Student: The target is acyl carrier protein from Treponema: MSKDEIFDKLKNILVNEFELDEGDVTPDALLGDDLDLDSIDSIDLIVKMKEFMPADKGNVDPSIFKSVKTVQDVVDALVPYMN

The starting minibinder is: SFLGFLIAVLVEILQNPQAMVDFLRGEGRQMVLDAMESGTERAINRVDILGDSMERFFERYPDRFSKEQQAEMEATLEEFMKLVKKAVGEHRHN

Structure prediction before any mutation:
């Protein structure tokens, strides 16, 4: 999946399952401050994104999330796991 | 960021619950030590938020964890709070 495809999947989950406004979900949007997502919301998002991962990728390295702040940061962190 | 740290902890717990204590003793302890450099009140707050996040996580994913694993997590978080409170007591008595 390209970065654009990963972003689209992520945005669809945020809009449809977390009931966020489509216009609020931008690459630069801060997960906490802008979108009001807490840790549990964020882990639910990651769990749903894992459904798009090839089964042979195994576990995600948790440390890739330490620097995450924005929607684009999640996209960038997941790129290696979505191809 | 602190949200990113929480996500990392929860992802590790989700994927490898038997390594939960080891991960917390490494990354969680370092987070506490780093927060204490900025202020012990900040460190107390971060330990409280981490504990709340993990409690809610166990409620959200109850099938992933034994009671023993939950007890080990609670003991580890108690160790963190004791570490912070010991430093507060020593600092304020000087």

Tutor: All structures and binding outcomes here are computed predictions, untested by experiment.

Student: How do glutamate in place of Leu10 and lysine in place of Gln18 affect the binder?

Tutor: Predicted binding strength increases greatly, and both mutations are kept. In helix 1, Glu10 preserves leucine's packing against target Ser39 and Ile43 and adds a hydrogen bond to that serine. Lys18, in helix 2, makes no lasting contact, and binder Glu27 loses its salt bridge to target Lys66. Neither mutation can take sole credit.

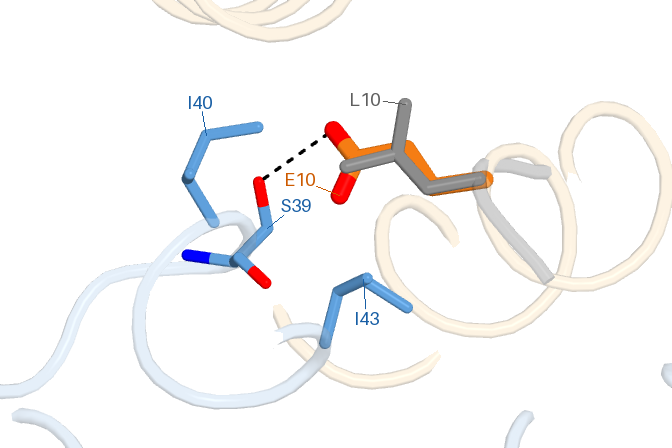
Glutamate (orange) in place of Leu10 (gray), beside target Ser39, Ile40 and Ile43 (blue). These views use one predicted model apiece and draw its polar contacts as dashes; the text follows the consensus of the predictions, so the two can differ.

Student: Do leucine in place of Glu10 and tryptophan in place of Arg64 make the binder less effective?

Tutor: Yes, far less effective in the prediction. Arg64, in helix 3, only grazes target Val47 beforehand. The mutant cannot be placed reliably on the target, so contacts offer no explanation.

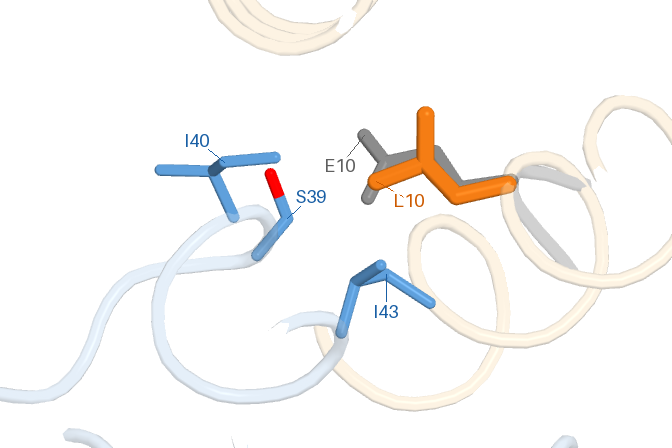
Leucine in place of Glu10, beside target Ser39, Ile40 and Ile43.

Student: What do phenylalanine in place of Leu3 and valine in place of both Leu6 and Ile7 do?

Tutor: They weaken predicted binding. Positions 3 and 6 keep their partners, but Val7 loses target Ser42. The shorter side chain may fill that space less well.

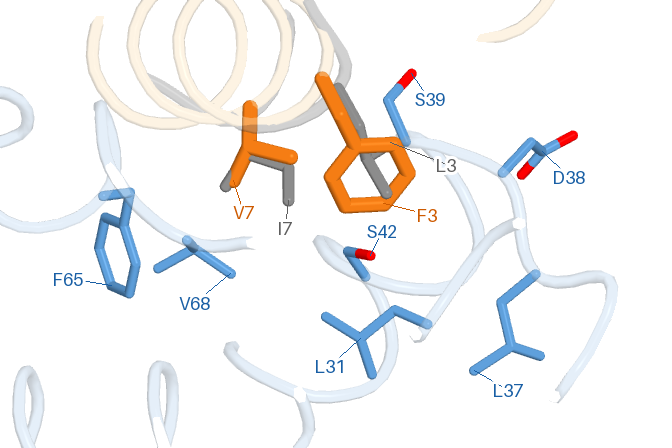
Phenylalanine in place of Leu3 and valine in place of Ile7, near target Leu31, Ser42 and Phe65.

Student: Does tyrosine in place of both Ala8 and Gln15, with lysine in place of Arg60, enhance affinity?

Tutor: No, modeled affinity is diminished. Tyr8 touches more of the target, but Tyr15 lacks glutamine's hydrogen bond to the backbone of target Val60. In helix 3, Lys60 keeps the salt bridge to target Asp44, while binder Tyr61 loses its hydrogen bond there.

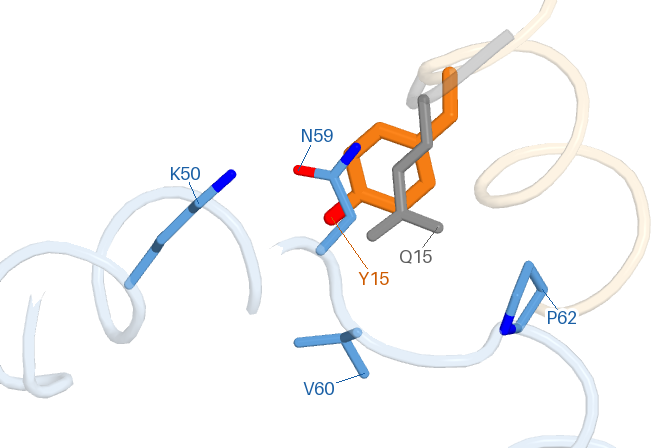
Tyrosine in place of Gln15, near target Asn59 and Val60.

Student: With tryptophan in place of Phe5 and serine in place of Phe57, does the mutant bind more or less avidly?

Tutor: It is predicted to bind far less avidly. Position 5 skims target Lys66 either way. Small, polar Ser57 gives up most of the ring's contact with target Ile40, which probably needs hydrophobic cover. Binder Arg60 also leaves Ile40, and Glu10 loses its hydrogen bond.

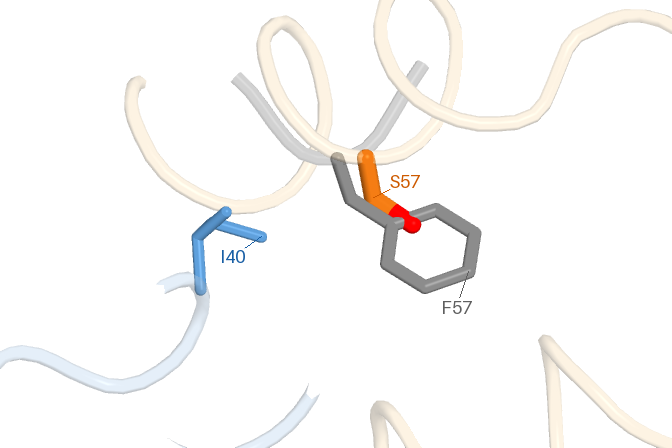
Serine in place of Phe57, beside target Ile40.

Student: What would you anticipate from isoleucine in place of Ala8 and lysine in place of Arg60?

Tutor: A decline in computed binding. Ile8 adds contacts with target Pro62, Ser63 and Phe65, but Lys60 loses target Ile40. Binder Tyr61 lets go of target Asp44 and Val47 in both Lys60 mutants, suggesting that arginine supports this patch through more than its charge.

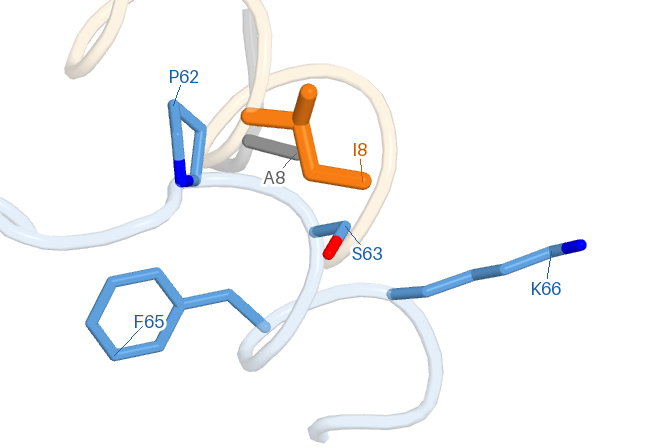
Isoleucine in place of Ala8, near target Pro62, Ser63, Phe65 and Lys66.

Student: What is the impact of tyrosine in place of Phe5 and asparagine in place of Glu10?

Tutor: Predicted binding strength decreases. Tyr5 stays peripheral. Asn10 still meets target Ile43 but loses both packing and hydrogen bonding with Ser39, perhaps because it lacks glutamate's reach.

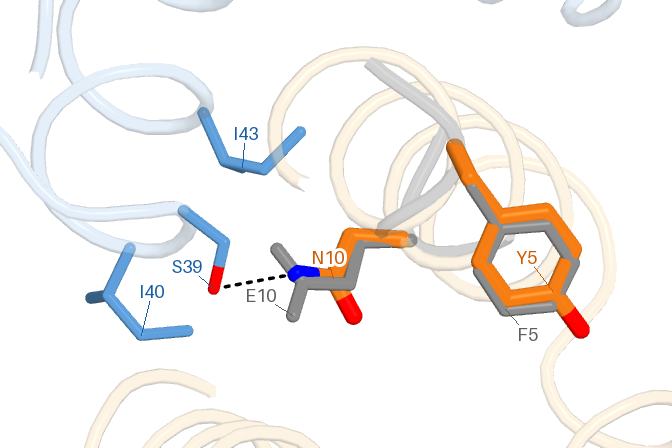
Asparagine in place of Glu10 and tyrosine in place of Phe5, with target Ser39 and Ile43.

Student: Does leucine in place of both Val11 and Phe57 make the binder less effective?

Tutor: No, it is predicted to be about equally effective, and the pair is not kept. Leu11 trades target Ile43 for Val60, while Leu57 still covers target Ile40. An aromatic ring therefore seems dispensable at 57 if the side chain remains hydrophobic.

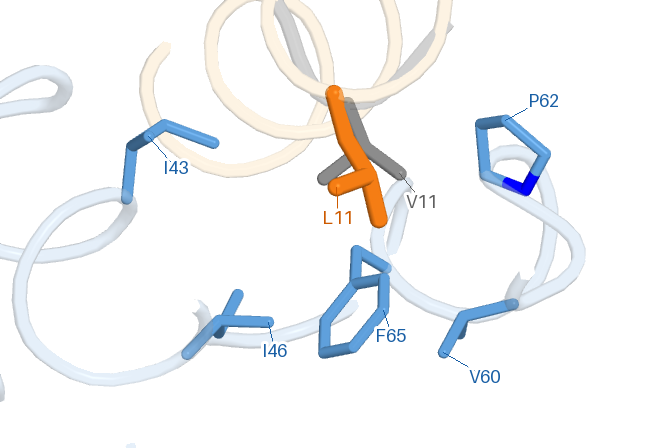
Leucine in place of Val11, near target Ile43, Val60, Pro62 and Phe65.

Student: What happens with aspartate in place of Leu3, glycine in place of Ala8 and leucine in place of Arg64?

Tutor: Modeled binding weakens. Asp3 loses leucine's contacts with target Leu31, Asp38 and Ser39, possibly repelled by Asp38. Gly8 no longer rests against target Lys66, and Leu64 has no stable partner.

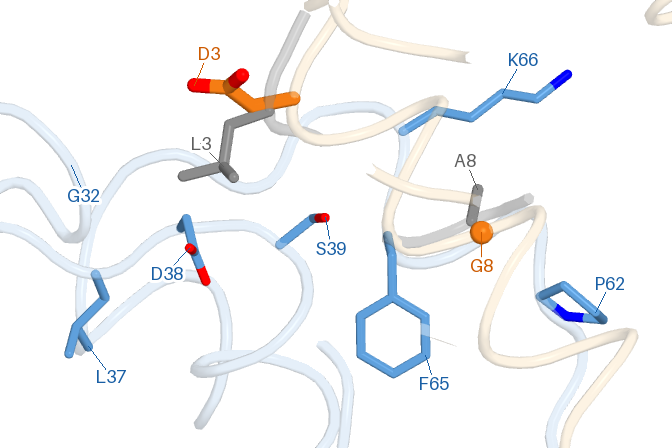
Aspartate in place of Leu3 and glycine in place of Ala8, near target Asp38, Ser39 and Lys66.

Student: Is affinity enhanced by leucine in place of both Glu10 and Val11, plus glycine in place of Thr76?

Tutor: No, predicted affinity is diminished. Leu11 adds target Val60, but Leu10 cannot hydrogen-bond to target Ser39. Position 76 makes no steady contact, though a flexible glycine could destabilize helix 4.

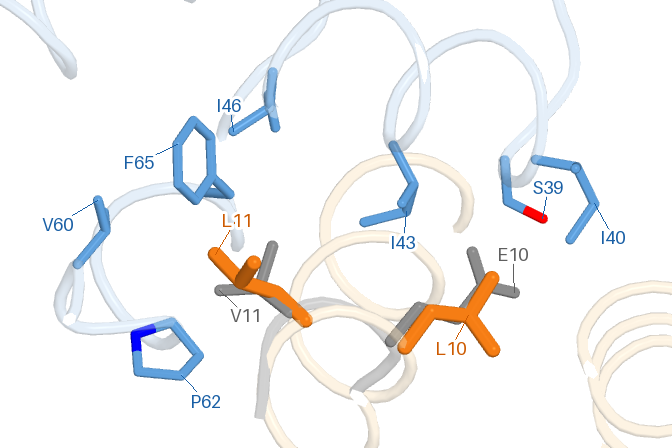
Leucine in place of Glu10 and Val11, near target Ser39, Ile43 and Val60.

Student: With leucine in place of Val11 and phenylalanine in place of Met31, is binding more or less avid?

Tutor: More avid, by prediction, making this the best design so far. The longer Leu11 again exchanges target Ile43 for Val60 while keeping Pro62 and Phe65. Position 31, in helix 2, has no steady target contact. Since earlier Leu11 mutants bring no gain, Phe31 may help indirectly, but it is never tested alone.

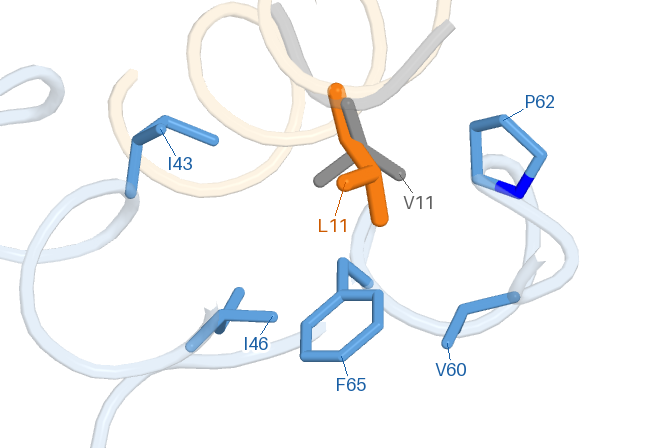
Leucine in place of Val11, with target Val60, Pro62 and Phe65.

Student: What would you expect from leucine in place of Ile7, alanine in place of Arg56 and phenylalanine in place of Tyr61?

Tutor: A steep decline in predicted binding. Leu7 shifts from target Ser39 to Ile43. Ala56 forfeits the salt bridge to target Asp38, and Phe61 loses target Val47 and the hydrogen bond to Asp44. Depriving both aspartates of a partner is a plausible cause.

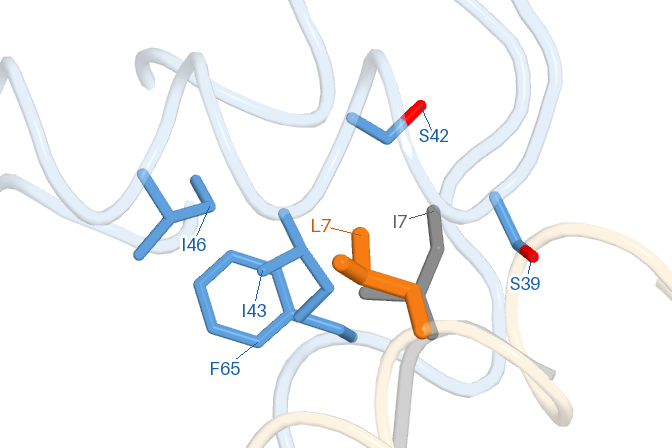
Leucine in place of Ile7, near target Ser39, Ser42, Ile43 and Phe65.

Student: How does binding respond to leucine in place of Glu10, alanine in place of Leu24 and lysine in place of the binder's Pro62?

Tutor: Its predicted strength increases, and all three are carried forward. Leu10 still lies against target Ser39 and Ile43, while binder Ser53 takes over hydrogen bonding to Ser39. Positions 24 and 62, in helices 2 and 3, make no lasting target contact, and binder Phe57 loses target Ile40. The contacts do not explain the gain.

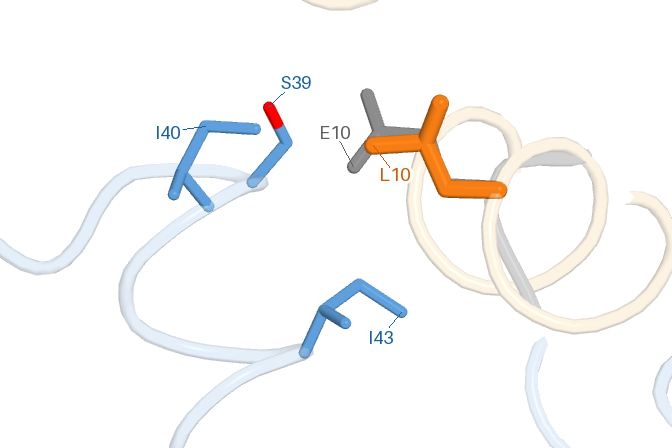
Leucine in place of Glu10, with target Ser39, Ile40 and Ile43.

Student: Do arginine in place of Ala8 and phenylalanine in place of Leu11 make the binder less effective?

Tutor: No, modeled binding is about equal, so the best design so far stands. Arg8 adds target Pro62, and Phe11 adds target Ile43, Ile46 and Lys50. Binder Ser1 loses its backbone hydrogen bond to target Lys66, perhaps offsetting the extra packing.

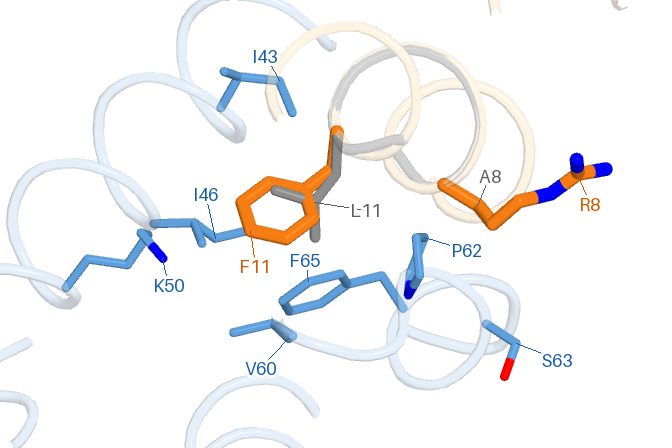
Phenylalanine in place of Leu11 and arginine in place of Ala8, near target Ile46, Lys50 and Pro62.

Student: What do phenylalanine in place of Leu3 and arginine in place of Leu11 do?

Tutor: They sharply weaken predicted binding. No dependable bound structure emerges, but Leu11 faces target Val60, Pro62 and Phe65, a nonpolar patch likely to accommodate a charge poorly.

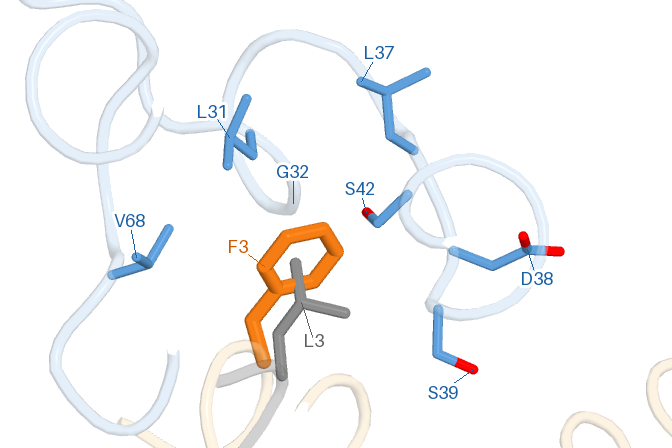
Phenylalanine in place of Leu3, near target Leu31, Asp38 and Ser39.

Student: Do alanine in place of Gly4 and serine in place of Ala8 enhance affinity over the best design so far?

Tutor: No, computed affinity falls. Ala4 settles against target Lys66, while Ser8 moves from there to target Pro62. Binder Ser1 loses its hydrogen bonds to target Lys66 and Val68, so the added bulk may displace the binder's N-terminus.

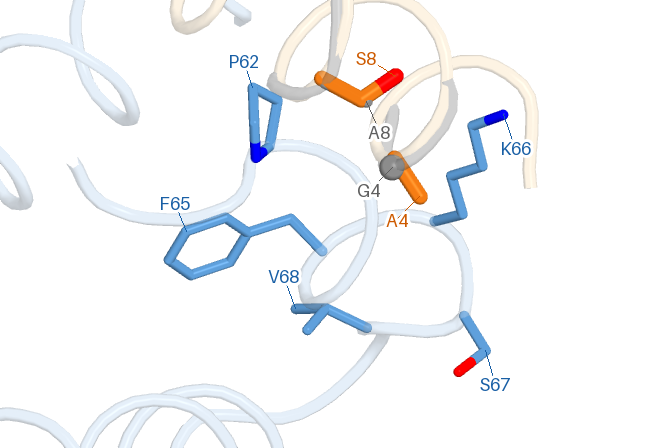
Alanine in place of Gly4 and serine in place of Ala8, near target Pro62, Lys66 and Val68.

Student: Is binding more or less avid with isoleucine in place of Leu3 and glycine in place of Ala8?

Tutor: Less avid, the model predicts. Ile3 keeps target Asp38 but loses Leu31 and Ser39, suggesting that leucine's shape matters. Gly8, lacking alanine's methyl group, again loses target Lys66.

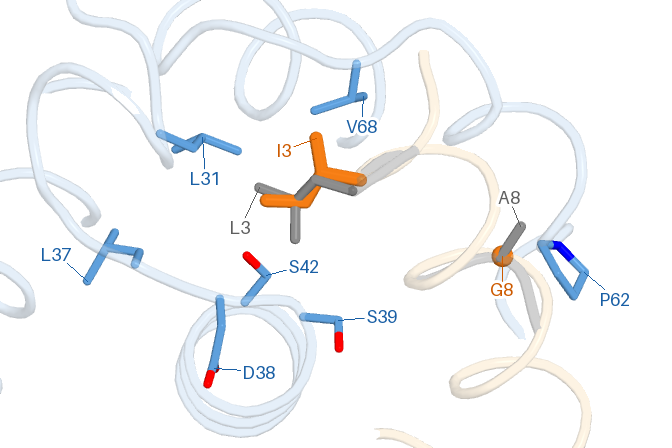
Isoleucine in place of Leu3 and glycine in place of Ala8, near target Leu31, Asp38 and Pro62.

Student: Which design is best overall?

Tutor: The one carrying Leu11, Lys18, Ala24, Phe31 and Lys62, with Leu10 restored. It is predicted to bind far better than the start: SFLGFLIAVLLEILQNPKAMVDFARGEGRQFVLDAMESGTERAINRVDILGDSMERFFERYKDRFSKEQQAEMEATLEEFMKLVKKAVGEHRHN

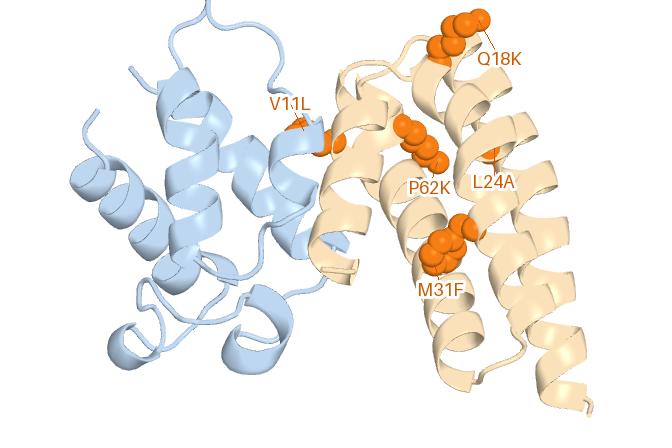
The final complex, with the target pale blue, the binder pale orange and side chains that differ from the start as orange spheres.

Student: What does this target want from a binder?

Tutor: The predictions favor a hydrophobic face on helix 1: Leu3 against target Leu31, Ile7 against target Ser42 and Phe65, and Leu11 against target Val60 and Pro62. Position 10 accepts glutamate or leucine, depending on the accompanying mutations. At either end, binder Ser1 and Gln15 hydrogen-bond to the target's backbone.

On helix 3, they favor Arg56 paired with target Asp38, Arg60 and Tyr61 paired with target Asp44, and a hydrophobic residue at 57.

Because the mutations come in groups, individual lessons remain inferences. Still, the predictions favor keeping binder Gly4 and Ala8, and avoiding charge at 3 or 11, a small polar residue at 57, and the loss of partners for the target's aspartates.